# Substitutions in a minibinder against a DUF2487 domain-containing protein

Target, a DUF2487 domain-containing protein: MKWQSSEMDKYLQSKEYVDTAIVPLIPISWQKEIKSTVAMGEFISIITQELERQFQGRVVLFPAFTYLETENAEERTLRLKRWSEELKLGGMEHIVYATSDGFWKTVEEELGEWLIWLPSIPLEHLSSENRREVIGGQIKQLVPIMTNKWQNR

Starting binder: MTEQEKFREFLKLYYEFSYLELTQPRDPKAIKRRQEILDELKELYKDDPEAWRQIEEMVKYQLSR

Computed backbone of the complex, before any changes:
């Protein structure tokens, strides 16, 4: 389900089936490495949109958790843990955090949620054919990984 | 090697790297294979050091000790 009010009545009627939150983790850096940081968020946004499309009826794609690269690492981690608490209390059985920022791997155990870390591929200069190949190949890997996690493997 | 051929070889290596990271991040054999993949990427882009630096930056947190 998408982050749209029109879909929330359907969600509220189907909460026992829609048990998984997908949350993109998107950095903001406006002092340096602006283009590469924007490209990371762009890649993850497209990947998470395609994951929601693949798993319609089980997942809700949330708005991105956005953070500053200059934000204190401990403070941003605590902020994300509060998201985890809210979503779990609200009935989400699984939380998937998706990112290209390697910082989140350093706190993966502390977070305790599913972390999908992907090296980002810049999409800007790819032909339509090459872009579809990049995204399609990544989704082809992620679909069985998600299915296996739901089966607790 | 054409740019398109290089891009397809990059994707083969990228998909193997990301798969091992997603499924076996701590397995010693998978860690070794991911390092071998980075060595192959460095060789693939030996004539383009800037492209290699961008690839290295893309994955540097995967190789943290």
């Amino acid at each position: 389900m998408k982050w749209q009010s029109s879909e929330m009545d359907k969600y509220l009627q189907s909460k026992e089936y829609v048990d998984t939150a997908i949350v993109p983790l998107i950095p903001i850096s406006w002092q340096k490495e602006i283009k590469s940081t924007v490209a990371m968020g762009e890649f993850i946004s497209i990947i998470t949109q395609e994951l929601e499309r693949q798993f319609q009826g089980r997942v809700v794609l949330f708005p991105a958790f956005t953070y500053l690269e200059t934000e204190n690492a401990e403070e941003r981690t605590l902020r994300l843990k509060r998201w985890s608490e809210e979503l779990k209390l609200g009935g989400m059985e699984h939380i998937v955090y998706a990112t290209s920022d390697g910082f989140w791997k350093t706190v993966e155990e502390e977070l305790g949620e599913w972390l999908i870390w992907l090296p980002s591929i810049p999409l800007e200069h790819l032909s339509s054919e090459n872009r579809r190949e990049v995204i399609g190949g990544q989704i082809k890997q992620l679909v069985p990984i998600m299915t296996n996690k739901w089966q607790n493997r | 090697m054409t740019e398109q051929e290089k891009f397809r070889e990059f994707l083969k290596l990228y998909y193997e790297f990301s798969y091992l990271e997603l499924t076996q991040p701590r397995d010693p054999k998978a860690i070794k294979r991911r390092q071998e993949i980075l060595d192959e990427l460095k060789e693939l882009y030996k004539d383009d050091p800037e492209a290699w630096r961008q690839i290295e930056e893309m994955v540097k947190y995967q190789l943290s000790r």

All structures and outcomes described here were computed predictions, and none was measured experimentally.

## F7L+E21H

Following F7L+E21H, the binder was predicted to bind about as strongly as the starting design, which remained the current lead. In binder helix 1, L7 kept the phenylalanine's packing against target L126 and N130 and also reached E133 and V134. Further along that helix, H21 lost the glutamate's salt bridge to target K105 and its contact with W117. The binder also shifted, bringing its F10 against target P122 and H125 and taking its Y14 off target P119. Gains and losses may have balanced.

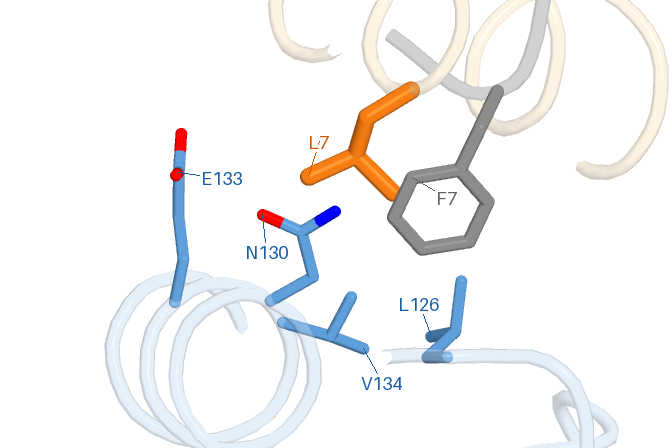
F7L, with the old side chain in gray, the new one in orange, and target L126, N130, E133 and V134 in blue. These views use one predicted model apiece and draw its polar contacts as dashes; the discussion ignores those that don't recur across predictions.

## F7H+Y19N

Against the current lead, F7H+Y19N was weaker in predicted binding and was dropped. Binder H7 stayed against target N130 and hydrogen-bonded to E133, but no longer reached L126. Binder N19, also in helix 1, only grazed target Q141, where the tyrosine had rested. Smaller, more polar side chains probably buried less surface, though either substitution could have been responsible.

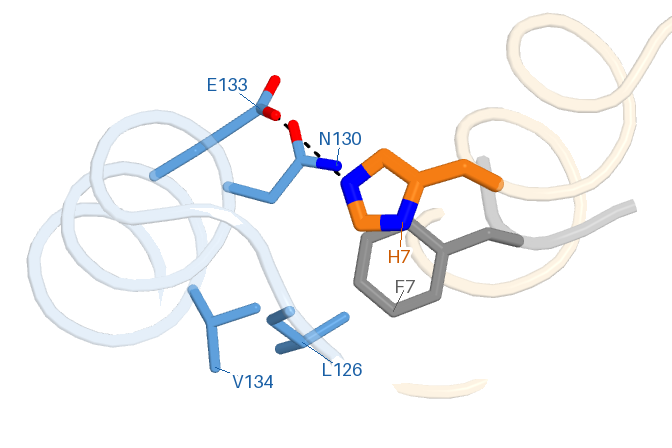
F7H beside target L126, N130, E133 and V134.

## Y14H+Q62I

Y14H+Q62I produced tighter predicted binding, and this design became the current lead. In binder helix 1, H14 gave up the tyrosine's hydrogen bond to the backbone of target P119, but still lay against P119 and I121 and hydrogen-bonded to Q138. In helix 3, binder Q62 had hardly reached target W117, whereas I62 packed against both W117 and K105.

Isoleucine suits an indole ring and the hydrocarbon stem of a lysine, so added nonpolar burial was a plausible cause, although neither substitution was tested alone. Near target E33, an unfavorable approach by binder E57 also gave way to a salt bridge from binder R53.

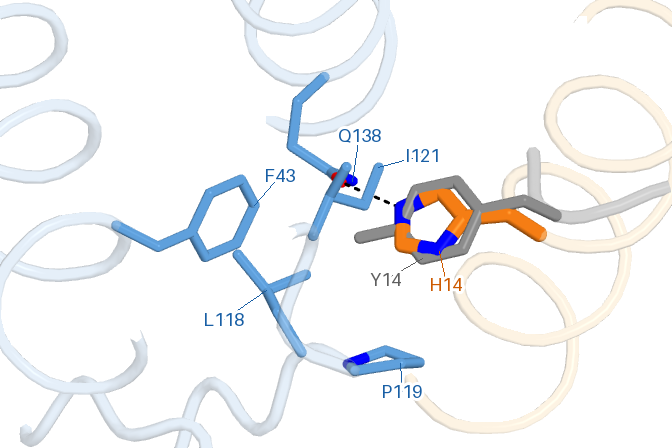
Y14H among target F43, L118, P119, I121 and Q138.

## R8G+L22F

With R8G+L22F included, the binder was expected to fall far short of the current lead, and the pair was discarded. In the lead's helix 1, R8 formed a salt bridge with target E133, and L22 sat against target I116, L118 and I145. The new design could not be placed reliably, so its contacts were unknown. Glycine removes the charge and tends to destabilize helices, while phenylalanine may have crowded the hydrophobic patch.

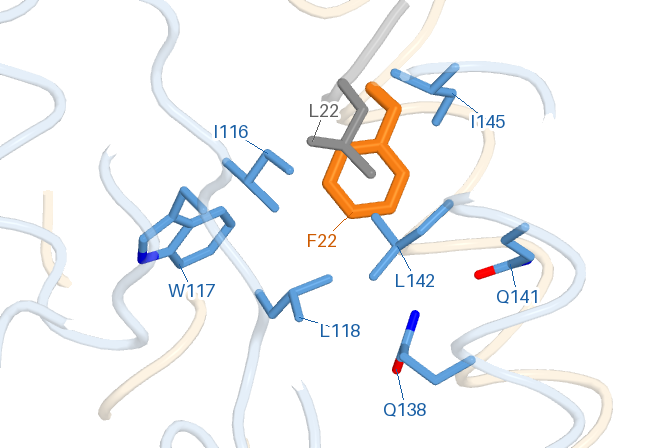
L22F with target residues including I116, L118, L142 and I145.

## Y15V+L22F

Under Y15V+L22F, the predicted interface became far weaker, and neither substitution was kept. Binder Y15, in helix 1, had lain across target G137 and Q138 and hydrogen-bonded to the backbone of E133 and V134. Again no trustworthy bound arrangement emerged. The recurrence of L22F cast suspicion on it, but replacing a broad ring with a short, branched valine could also have been costly.

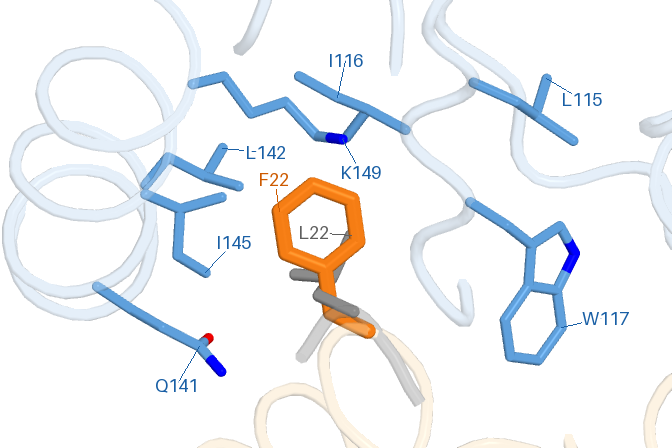
L22F with target residues including I116, Q141, L142 and I145.

## L22V+Q54T

Following L22V+Q54T, the binder was predicted to bind far more weakly, so the current lead stood. Binder V22 still touched target I145 but fell short of I116 and L118. In helix 3, binder Q54 had only brushed target S36, and T54 made no lasting contact. Lost hydrophobic reach at position 22 seemed the likelier cause, though the pairing left that unproven.

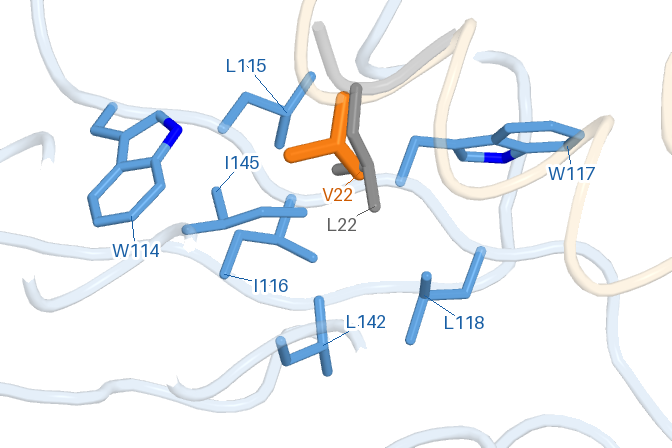
L22V with target residues including I116, L118, L142 and I145.

## E21M

E21M and the current lead were roughly equivalent in predicted binding, and the glutamate stayed. Binder M21 preserved the packing against target W117 but could not form the salt bridge to K105. Nearby, binder L22 gained contact with target L142. The salt bridge therefore appeared replaceable, perhaps because the cost of stripping water from paired charges offsets much of their attraction.

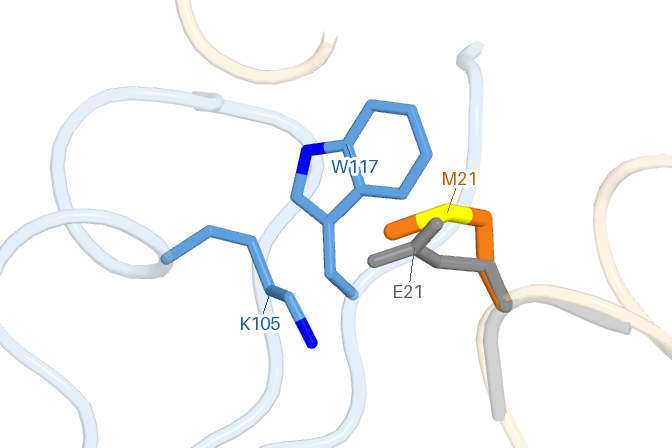
E21M beside target K105 and W117.

## F17I

F17I produced much weaker predicted binding and was rejected. Binder F17, in helix 1, had rested against target W117, whereas I17 found no stable partner. The neighboring binder S18 also lost its contact with target P119 and its hydrogen bond to Q141. Hydrophobicity alone was apparently insufficient: the reach and flat face of the ring probably helped seat this stretch of helix.

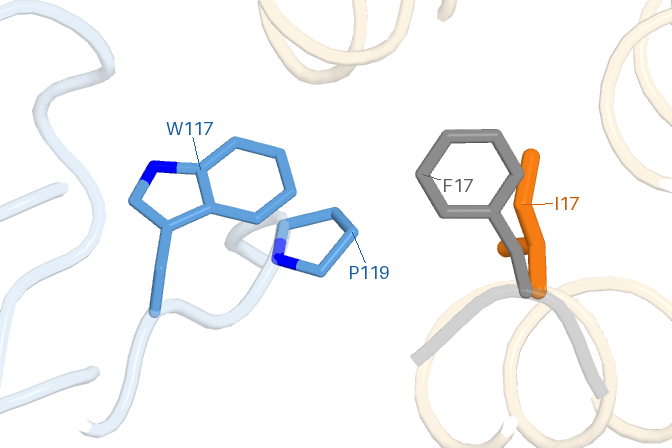
F17I beside target W117 and P119.

## Y15F

With Y15F included, the binder was expected to outbind the current lead, and it took over that role, carrying Y14H+Q62I forward. Removing the hydroxyl ended the hydrogen bonds to the backbone of target E133 and V134. Binder F15 instead packed against target V134, still covered G137 and Q138, and kept its own backbone hydrogen bond to Q141.

A glycine leaves a shallow patch on a helix, well suited to a flat ring. The hydroxyl's bonds may not have repaid the cost of removing that polar group from water.

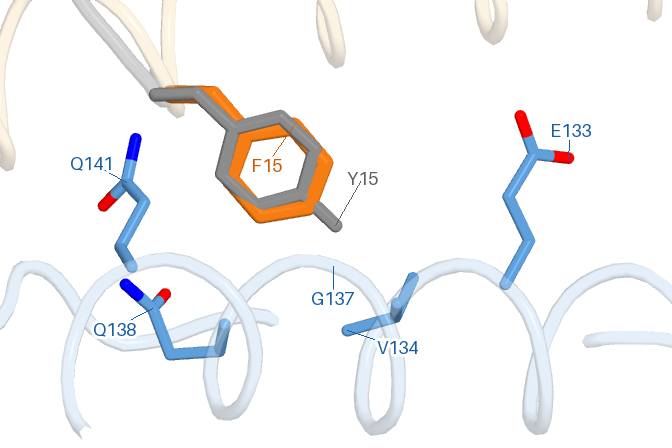
Y15F among target E133, V134, G137, Q138 and Q141.

## E21R

Under E21R, the modelled interface became far weaker, and the substitution was set aside. Binder R21 still lay against target K105 and W117, but the salt bridge to K105 was replaced by positive charges close together. Binder R53 also lost its salt bridge to target E33. Since neutral methionine had been tolerated at position 21, repulsion was a more convincing explanation than the missing attraction to the lysine.

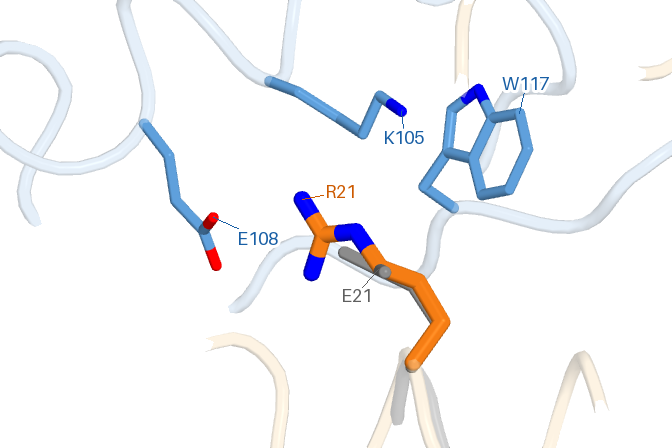
E21R beside target K105, E108 and W117.

## F15Q+R53H

Following F15Q+R53H, the binder was computed to bind more weakly, leaving the current lead in place. Binder Q15 retained the backbone hydrogen bond to target Q141 but none of the ring's packing against V134, G137 and Q138. In helix 3, binder H53 lost the arginine's salt bridge to target E33, consistent with a shorter, mostly neutral side chain. Either loss could have mattered.

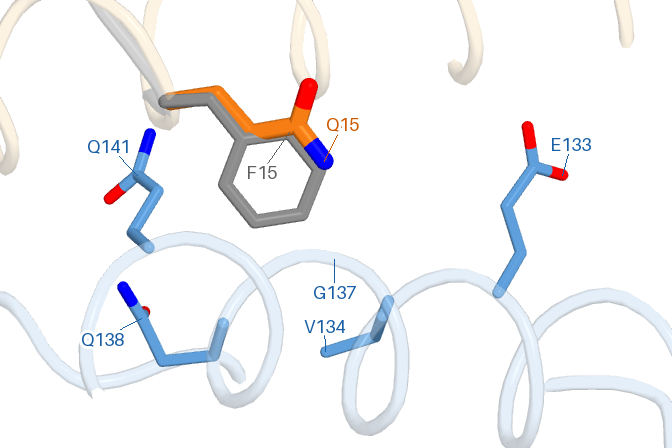
F15Q among target E133, V134, G137, Q138 and Q141.

## F15I+Y61F

Compared with the current lead, F15I+Y61F was far weaker in predicted binding and was not adopted. Binder I15 still met target G137 and Q138 but no longer V134. In helix 3, binder F61 kept the tyrosine's contacts with target G102 and F103 but lost T106. A branched side chain may have fitted the shallow surface poorly, though this design alone could not separate the two effects.

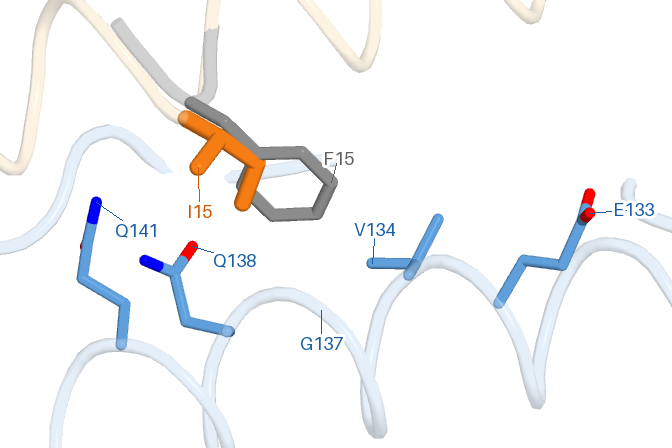
F15I among target E133, V134, G137, Q138 and Q141.

## Y61F

Y61F alone produced essentially unaltered predicted binding, and the tyrosine was retained. Binder F61 stayed against target G102 while losing F103 and T106, so those contacts and the hydroxyl seemed to contribute little. This pointed to F15I as the main source of the preceding design's large loss.

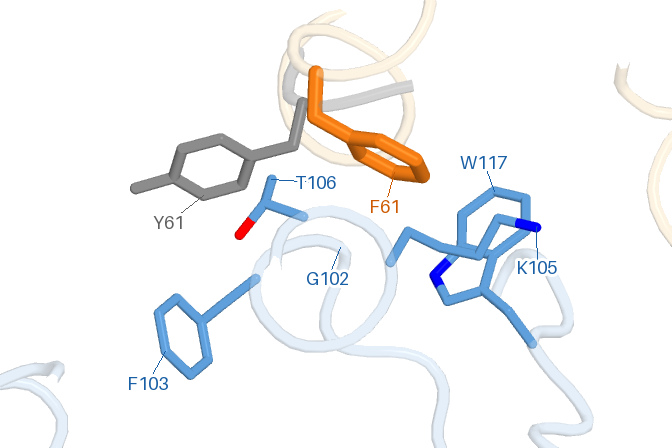
Y61F among target G102, F103, K105, T106 and W117.

## R8K

With R8K included, the binder was expected to track the current lead closely, and the arginine stayed. Binder K8 preserved the salt bridge to target E133 and also packed against that residue. Either long, positively charged side chain apparently served.

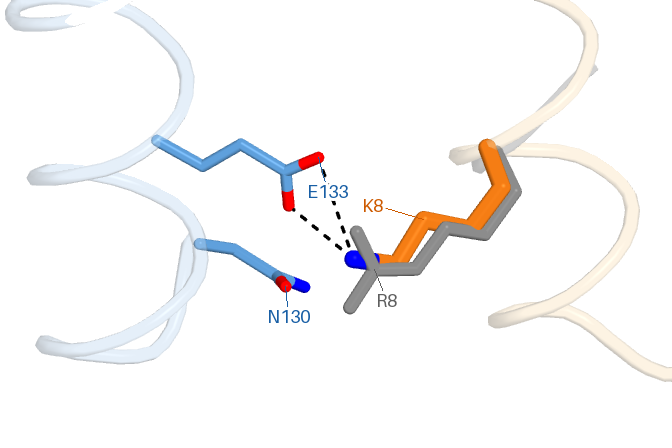
R8K beside target N130 and E133.

## H14M+F15T

Under H14M+F15T, the predicted interface became much weaker, and both substitutions were dropped. The bound position was too uncertain for new contacts to be assigned. Methionine was unlikely to reproduce the hydrogen bond from binder H14 to target Q138, and threonine offered far less surface than binder F15 for covering target V134, G137 and Q138. Their separate effects remained unknown.

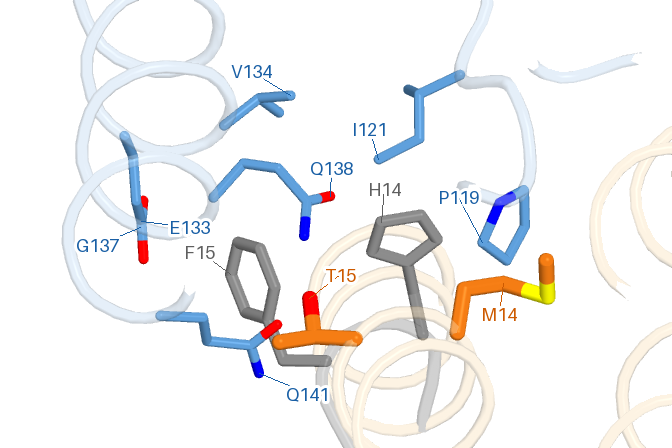
H14M+F15T laid onto the earlier design's pose, with target residues including P119, I121, V134, G137 and Q138.

## F15H+S18Q

Following F15H+S18Q, the binder was predicted to bind much more weakly, and the current lead was kept. Binder H15, although aromatic, lost the packing against target V134, G137 and Q138. Binder S18 had hydrogen-bonded to target Q138 and Q141; of these bonds, the glutamine kept only the first, while adding packing against L118 and Q141. Binder H14 switched its hydrogen bond from target Q138 to the P119 backbone. A more polar ring, a disturbed hydrogen-bond network, or both may have been responsible.

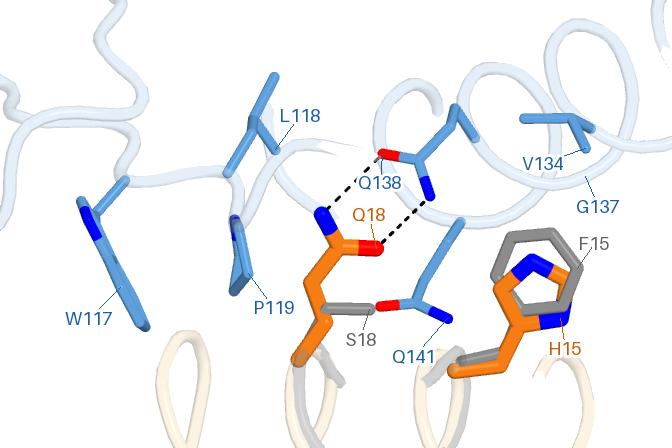
F15H+S18Q with target residues including L118, P119, V134, G137, Q138 and Q141.

## F17E

Against the current lead, F17E was far weaker in predicted binding and was discarded. Binder F17 had covered target W117 and P119, a largely nonpolar surface with which the glutamate made no persistent contact. Binder H14 and S18 both lost their hydrogen bonds to target Q138, and binder F10 left target I121. As with F17I, removing the ring seemed to loosen its neighbors too.

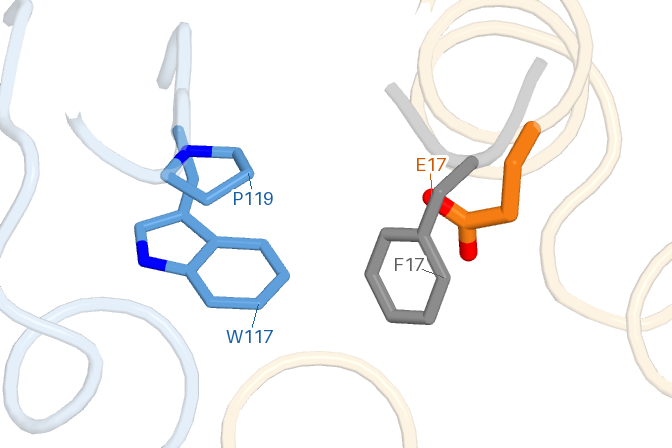
F17E beside target W117 and P119.

## The final design: Y14H+Y15F+Q62I

The best design overall carried Y14H+Y15F+Q62I. It was predicted to bind more strongly than the starting design, and its interface was modelled with confidence.

Final binder: MTEQEKFREFLKLHFEFSYLELTQPRDPKAIKRRQEILDELKELYKDDPEAWRQIEEMVKYILSR

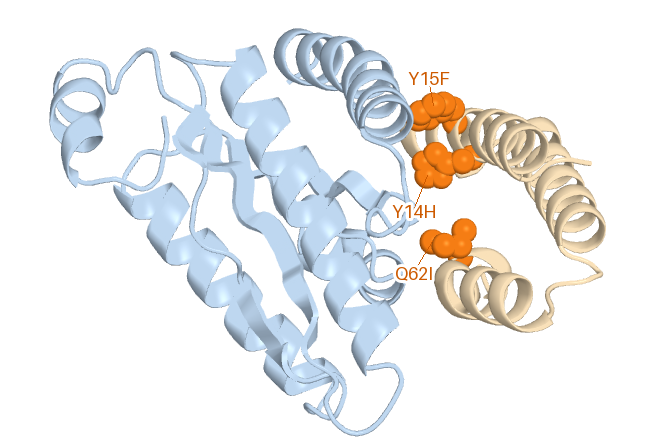
The whole final complex, with the target in pale blue, the binder in pale orange and the Y14H+Y15F+Q62I side chains as orange spheres.

## What the predictions favored for this target

Binder helix 1 carried most of the interface. The predictions favored phenylalanine at position 15, over target V134, G137 and Q138, and at position 17, against target W117 and P119. Leucine appeared to suit binder position 22, facing target I116, L118, L142 and I145, although its alternatives were tested only in pairs. Among these nonpolar anchors, compact polar side chains supplied hydrogen bonds: binder H14 to target Q138, and binder S18 to target Q138 and Q141. On helix 3, nonpolar I62 against target K105 and W117 was favored together with binder H14.

There was more latitude at binder position 8 (arginine or lysine), position 21 (glutamate or methionine) and position 61 (tyrosine or phenylalanine). The predictions argued against removing the ring at binder position 17, putting isoleucine at 15, or placing a positive charge at 21 beside target K105. Paired substitutions also suggested avoiding smaller or polar side chains at binder position 15, and either shrinking or enlarging binder L22.